# Designing a minibinder against a PPM-type phosphatase

The target was a PPM-type phosphatase domain-containing protein from Bdellovibrionales.

Target sequence: MADDNEKKLKIQIQELESELKLKNEEVMIYRQELIKFSKQLDSLMSTVSIDMKFLTEIQKILTPTHLPNIPGFEVSRKFVYGTKSGGDYFDFFEFEDKFRFGLMVASSSGYAMSAIFLSFILKFSHALQAKKGIPPEQILQKVGEELKAAASLKDLTHAFYAIVDRRDYSLRFCSVGKILGFYSAPNRPIQVLTSSVSPFGQHFSEVLTAAQIELEPGSRLCIVTDGLSDVLGADRITQIITEKSKNSVHELRNELLFQAQQQTGLQDPDRDQTVVVIDVAGTVIKLAKST

Starting binder sequence: SRFSRYRRRRGYDTDNPYLRYLLESVDQIEEALDVLEEMIEKYEDQGRYRVARYVRSLQEYLIRKYEQIVERAERLMR

The two are predicted to dock like this:
């Protein structure tokens, strides 16, 4: 009863289904390799001392030391190493679409080699998926799925991924866990950018969605990892941002880290702390129509 | 470094910001893989062969992923 076109489509569907099955088997093999390696590594490393200087060196190497100059934006970042393993991750990137740039801020609770492994996964997934500004929820979804396959029972990763489009000054972002953003615009209360989504880990199962805000002239975005926000709290950070609203991005960054040090009294914090501050220029937004 | 296949292209100049990002990422990853090699050597010298073997396994897995990034960058350079 099917015509010749229907028979051709059925054959094509069978071929595509066979190809999909082969790809799924390949993905399954890679996932099984990751799981086996992660379990073997955790079992060995939980009982063996690792030289922390190597862990710190790798994390420094994987984090950018120089930020690109983005017209209309001033960016400042600082990273303070904790005395315990685990690590913050930060990346800042441009796209082939010259009007877009993005950033990722993450914090992992892994130990020793697990933290290194998670940092590599974050870097690889970001590098392979960041072409042409794929939506932040799609990129972070893929990162979370890969981290789920590699995570040990205790590894949790908090992440914030955002893309700014300079044509309309939109910030589209997705986050999981406790990486906090603080958006300060003139004459408005500070908007705290949070997430109700659990951090990435072995049990990650959520479908991620993005949020969007419009960046106003003269506004400021501050992003902090949980090593800092657990010390100060969101209310105290909001207060400091307000008090330093006329100060440079670098001065606010330094003040947040200084206040956290004063609150703990520790010369070095227990966990890594990362602060990113981004200022939006006061005068140029409507000129982004130029080609 | 044994991961320096790409290093002959260090300093490649491009107007493509994504390619620039990939090339910088390649440099970072190569340096990090070199630190893993240093760890392997140190732990082997200390007789900690199980630890060194696991670090080597991590390094070998990561090299396979790294090669995908290098291949991506090389296509864009053409």
């Amino acid at each position: 009863m099917a015509d010749d076109n229907e028979k051709k489509l059925k054959i094509q569907i069978q071929e595509l289904e066979s190809e999909l099955k082969l790809k799924n088997e390949e993905v399954m093999i890679y996932r099984q390799e990751l799981i086996k390696f992660s379990k073997q590594l955790d079992s060995l490393m939980s009982t063996v001392s690792i030289d922390m200087k190597f862990l710190t060196e790798i994390q420094k190497i994987l984090t950018p030391t120089h930020l690109p100059n983005i017209p209309g934006f001033e960016v400042s970042r600082k990273f303070v190493y904790g005395t315990k393993s685990g690590g913050d991750y930060f990346d800042f990137f441009e796209f082939e679409d010259k009007f877009r740039f993005g950033l990722m801020v993450a914090s992992s609770s892994g130990y020793a080699m697990s933290a290194i492994f998670l940092s590599f996964i974050l870097k690889f997934s970001h590098a392979l998926q960041a072409k042409k500004g794929i939506p932040p929820e799609q990129i972070l979804q893929k990162v979370g799925e890969e981290l789920k396959a590699a995570a040990s029972l205790k590894d949790l990763t908090h992440a914030f991924y955002a893309i700014v489009d300079r044509r309309d000054y939109s910030l589209r972002f997705c986050s999981v866990g406790k990486i906090l953003g603080f958006y300060s615009a003139p004459n408005r209360p500070i908007q705290v950018l949070t997430s109700s989504v659990s951090p990435f880990g072995q049990h990650f199962s959520e479908v991620l969605t993005a949020a969007q805000i419009e960046l106003e002239p003269g506004s400021r975005l501050c992003i902090v990892t949980d090593g800092l926000s657990d010390v100060l709290g969101a209310d105290r950070i909001t207060q400091i941002i307000t008090e330093k609203s006329k100060n440079s991005v670098h001065e606010l960054r330094n003040e947040l880290l200084f206040q956290a040090q004063q609150q703990t009294g520790l010369q070095d914090p227990d966990r890594d702390q990362t602060v990113v501050v981004i200022d939006v220029a006061g005068t140029v937004i409507k000129l982004a129509k130029s080609t | 470094s044994r991961f320096s296949r790409y290093r002959r292209r260090r300093g490649y100049d491009t107007d493509n910001p994504y390619l620039r990002y990939l090339l910088e990422s390649v440099d970072q990853i190569e340096e990090a893989l070199d630190v893993l090699e240093e760890m392997i050597e140190k732990y082997e010298d200390q007789g900690r062969y199980r630890v060194a073997r696991y670090v080597r396994s991590l390094q070998e897995y990561l090299i396979r992923k790294y090669e995908q990034i290098v291949e991506r960058a090389e296509r864009l350079m053409r």

All structures and binding outcomes here were predicted by computation, and none was measured.

## Trial 1: E31R

The mutation E31R, in the binder's first helix, increased predicted affinity. Both glutamate and arginine lay against target I61, so the contacts did not explain the gain. One possibility is that a positive side chain suited the neighborhood of the acidic target residue E57, although no salt bridge appeared. E31R was carried forward in the running best.

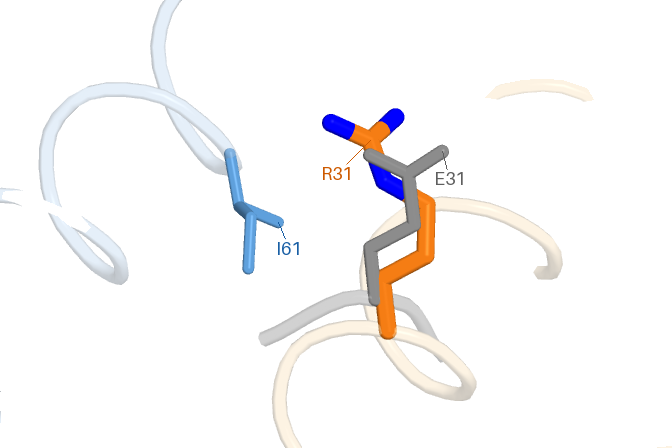
E31R beside target I61, with the old side chain in gray, the new one in orange and the target in blue. Only one of the repeated predictions is pictured each time, with dashes for its possible hydrogen bonds; the discussion ignores those that don't recur across predictions.

## Trial 2: Y18F and Y21L

Y18F and Y21L replaced two tyrosines early in the first helix, and the design ranked lower. Binder Y18 had hydrogen-bonded to the backbone of target A127. Phenylalanine preserved the contacts with target A130 and K131 but lacked the hydroxyl for that bond. Binder Y21 had hydrogen-bonded to target D91 and H126, whereas leucine retained only nonpolar contacts with target F93 and A127.

Binder N16 and R72 also lost hydrogen bonds. This patch probably rewarded polar groups as well as bulk, though neither mutation was tested alone. Both tyrosines stayed.

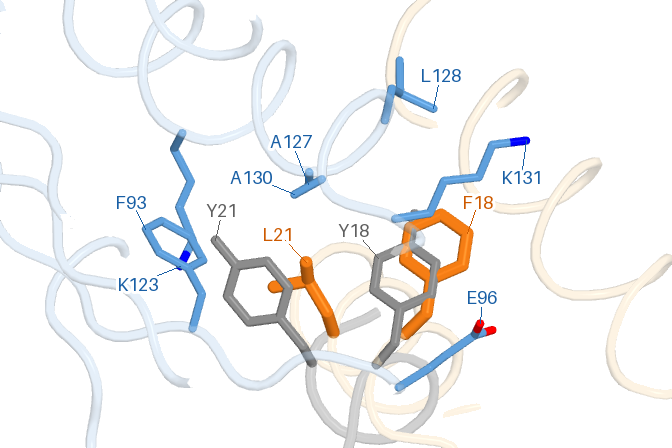
Y18F and Y21L among target residues including F93, A127, A130 and K131.

## Trial 3: M39A

M39A, farther along the first helix, was predicted to destabilize the complex. The methionine had spanned target F54 and M113, while alanine reached only F54. A long, flexible, nonpolar side chain seemed useful for filling the space between these hydrophobic residues, and the running best retained M39.

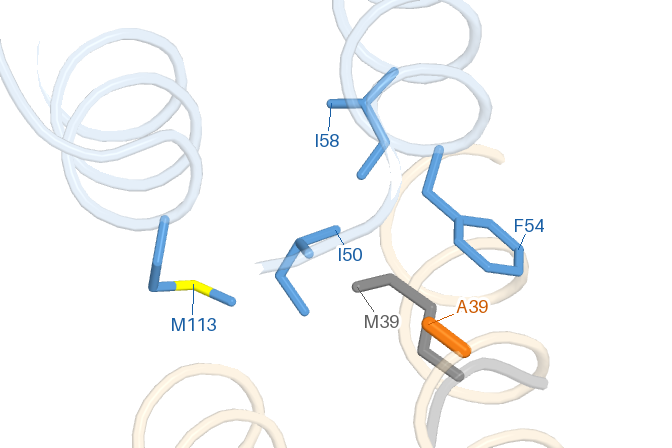
M39A with target I50, F54, I58 and M113.

## Trial 4: K65N and I69M

The predicted effect of K65N and I69M, both in the second helix, was negative. Binder K65 had used both parts of lysine: its carbon chain could rest on target F124 and L128, while its charged tip paired with target E146. The shorter, neutral asparagine kept only F124.

Methionine at binder position 69 maintained isoleucine's contacts with target F124 and L128 and added A127. The missing salt bridge was therefore a plausible cause, but the two effects could not be separated. Neither mutation was kept.

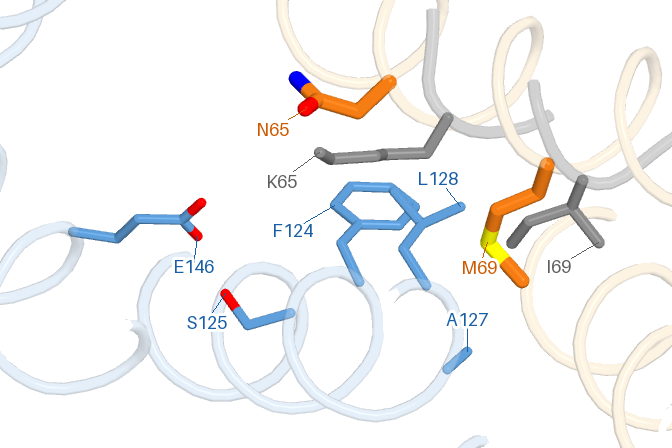
K65N and I69M near target F124, A127, L128 and E146.

## Trial 5: A32V and L58A

Combining A32V in the first helix with L58A in the second left predicted affinity about the same. Binder A32 had touched target F120, and valine extended to target I58, I61 and L62 as well. Meanwhile, binder L58 had rested against target M113 and F117, but alanine merely grazed M113. Better hydrophobic packing at one site may have offset poorer packing at the other, or both effects may have been small. The running best was unchanged.

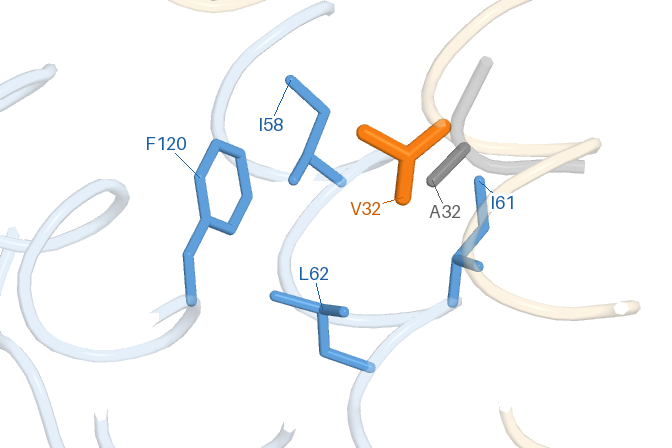
A32V with target I58, I61, L62 and F120.

## Trial 6: A32G

With A32G alone, predicted affinity decreased. Alanine's methyl group had sat against target F120, whereas glycine made only glancing contact with target I58, I61 and F120. Removing the methyl probably loosened the hydrophobic packing, and glycine's flexibility also tends to weaken a helix. Alanine remained at this position.

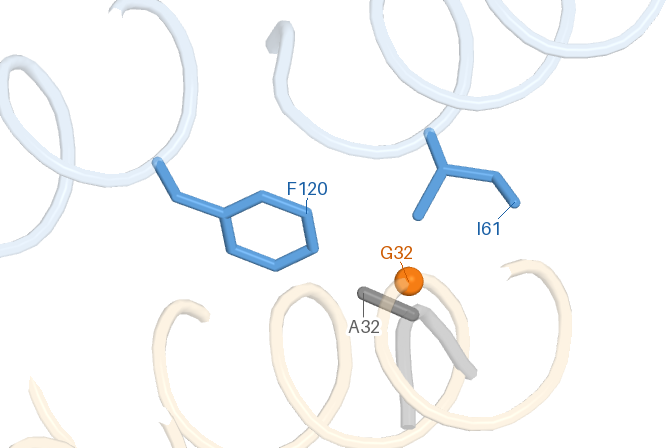
A32G beside target I61 and F120.

## Trial 7: N16L and K65Q

N16L, in the loop before the first helix, and K65Q, in the second helix, together ranked lower than the running best. Binder N16 had donated a hydrogen bond to target E96. Leucine's side chain could not do so and found no lasting partner.

Glutamine at binder position 65 touched target Y30 and F124 but gave up L128 and the salt bridge to E146. As in trial 4, this suggested that lysine's charge mattered, although a second mutation again clouded the comparison. Both were discarded.

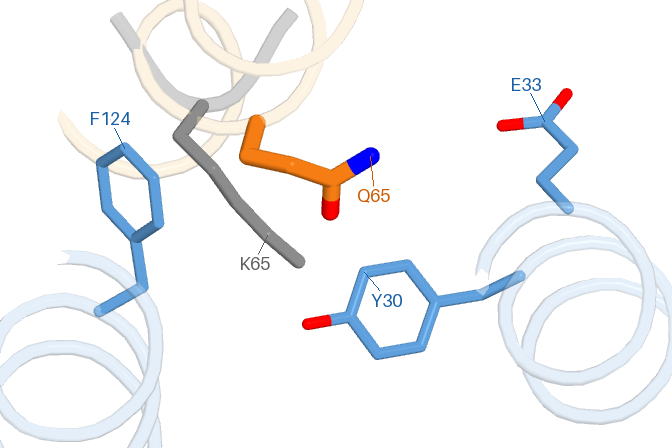
K65Q with target Y30, E33 and F124, with the old binder superimposed on the new pose.

## Trial 8: P17R and E38M

P17R and E38M, toward opposite ends of the first helix, had a negative predicted effect. Binder P17 had contacted target E94 and K98. Arginine held both, added target F95 and formed a salt bridge with E94. At binder position 38, methionine lay against target F54 just as glutamate had.

These contacts did not account for the decline. Proline often suits the start of a helix, so its loss may have carried a structural cost, but E38M could also have been responsible. The pair was dropped.

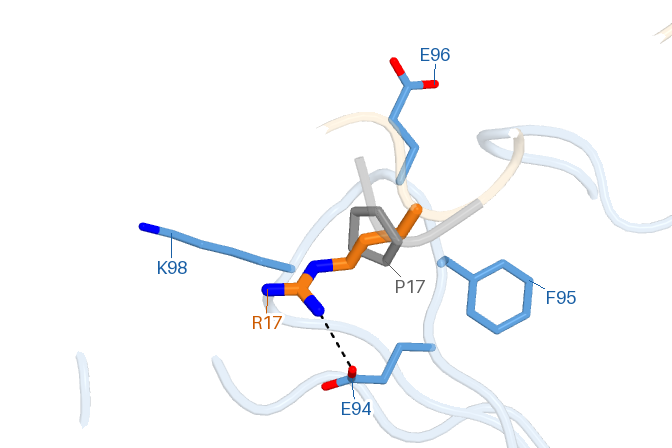
P17R among target E94, F95, E96 and K98.

## Trial 9: L62T and R72K

Predicted affinity fell when L62T and R72K were introduced into the second helix. Threonine at binder position 62 still met target F120 and F124, but it offered those rings a smaller, more polar surface than leucine. Lysine at binder position 72 preserved the hydrogen bond to the backbone of target L128, with its positive charge near that of target K131. Poorer hydrophobic contact or repulsion could have contributed, and neither mutation was carried forward.

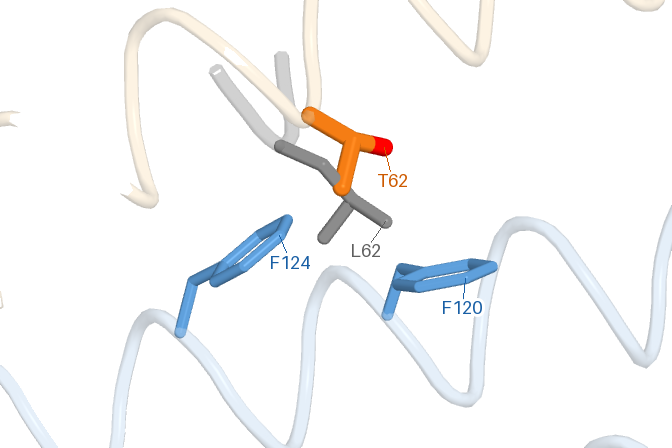
L62T beside target F120 and F124.

## Trial 10: L22M

The design carrying L22M in the first helix ranked lower. Both side chains contacted target A127, leaving no clear local explanation. Elsewhere, binder S25 and Q28 lost touch with target F124, while other contacts formed, including a hydrogen bond from Q28 to the backbone of target T63. The helix may have settled into a less favorable position. The running best kept L22.

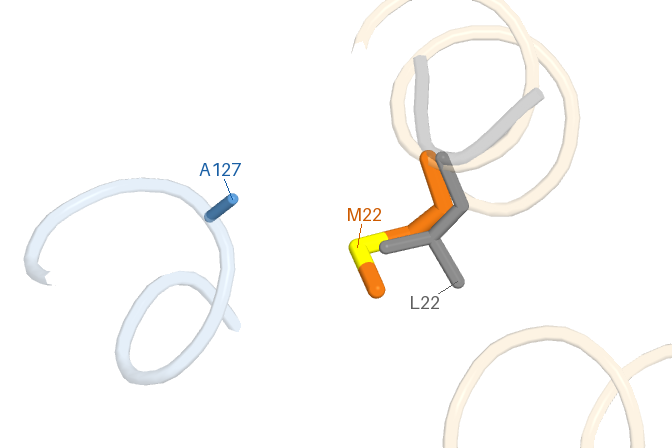
L22M next to target A127.

## Trial 11: Y54V and Y61N

Y54V and Y61N, in the second helix, were predicted to destabilize the complex. Binder Y61 had covered target F117, F120 and I121 while hydrogen-bonding to target E146. Asparagine lost all of these and touched target F37 instead. At binder position 54, the change to valine exchanged target M113 for Q40 and L44.

The large rings probably covered this hydrophobic surface better than their small replacements, though the share due to each was unknown. Both tyrosines were retained.

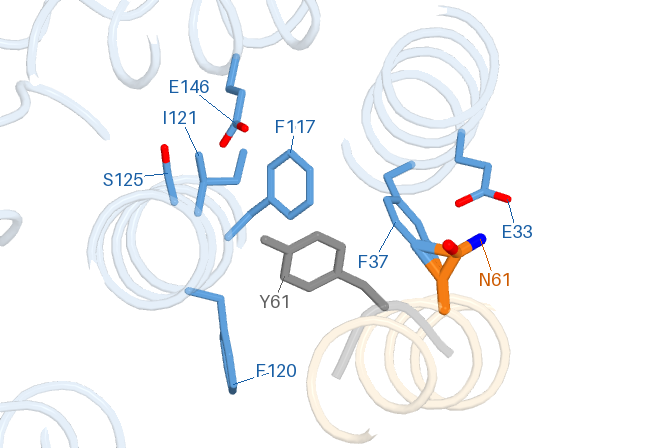
Y61N with target residues including F37, F117, F120, I121 and E146.

## Trial 12: E24D

The predicted effect of E24D, in the first helix, was roughly neutral. Neither glutamate nor aspartate made a persistent contact with the target. Shortening a side chain outside the contact surface while preserving its charge presumably changed little at the interface. E24 stayed in the running best.

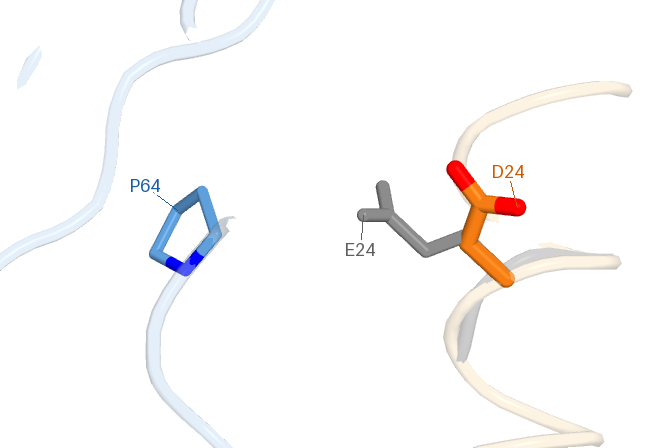
E24D shown with target P64.

## Trial 13: I29A and L58M

I29A in the first helix and L58M in the second together increased predicted affinity. Alanine at binder position 29 still touched target F124, as isoleucine had. Methionine at binder position 58 kept leucine's contacts with target M113 and F117 and also reached I116 and F120.

Its longer, unbranched side chain may have fitted farther along this hydrophobic face. The smaller residue at position 29 could also have eased the fit, so neither mutation could take sole credit. Both joined E31R in the running best.

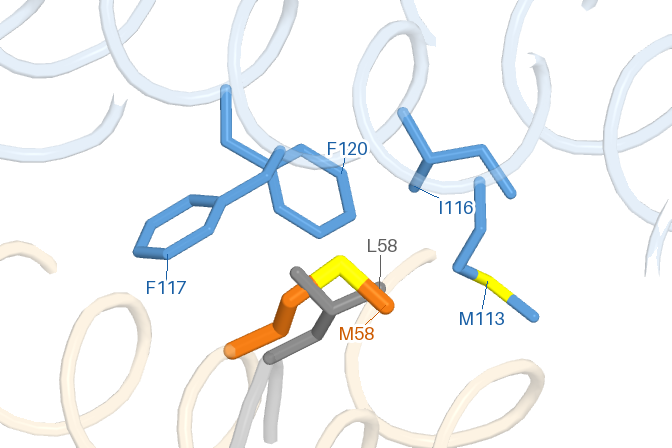
L58M with target M113, I116, F117 and F120.

## Trial 14: A32I and E38R

With A32I and E38R in the first helix, the design ranked about level with the new running best. Isoleucine reached beyond alanine's partner, target F120, to target I58, I61, L62 and F124. Binder E38 had paired with target K53 and touched F54, while lying near the similarly negative target E57. Arginine formed a salt bridge with E57 instead.

Elsewhere, binder V35 and Y43 gained contacts, but binder V55 lost target M113, binder L62 lost target F120, and binder Q28 lost a hydrogen bond. Gains and losses may have balanced, and neither mutation was adopted.

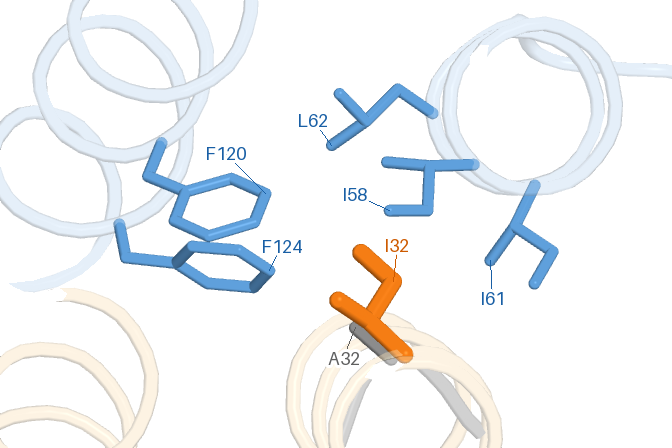
A32I among target I58, I61, L62, F120 and F124.

## The final design

The overall best design came from trial 13 and carried I29A, E31R and L58M. It ranked far higher than the starting design, and its interface was predicted with confidence.

Final binder sequence: SRFSRYRRRRGYDTDNPYLRYLLESVDQAERALDVLEEMIEKYEDQGRYRVARYVRSMQEYLIRKYEQIVERAERLMR

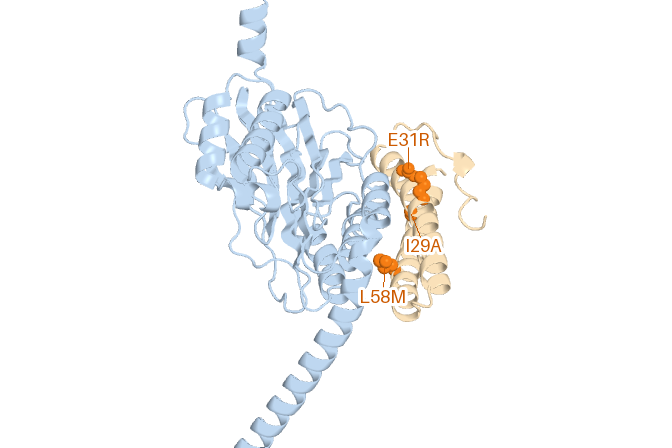
The whole final complex, with the target in pale blue, the binder in pale orange and the side chains changed by I29A, E31R and L58M as orange spheres.

## What this target wants from a binder

The predictions favored two helices covering the target's hydrophobic surface around F54, M113, F117, F120 and F124. On the binder, this meant flexible methionines at 39 and 58, aromatic rings at 54 and 61, and leucine at 62. Alanine sufficed at 29 and 32, and arginine was preferred to glutamate at 31.

Around that core, the favored designs kept specific polar partners: binder N16 with target E96, binder Y18 with the backbone of target A127, binder Y21 with target D91 and H126, and binder Y61 and K65 with target E146. Many of these preferences, in the core and around it, were inferred from paired mutations.

The clearest changes to avoid, each tested alone, were glycine at binder position 32, alanine at 39 and methionine at 22. The predictions also disfavored pairs that removed the interface tyrosines, neutralized K65, made position 62 polar or replaced P17. Extra contacts, even a new salt bridge, did not guarantee higher predicted affinity.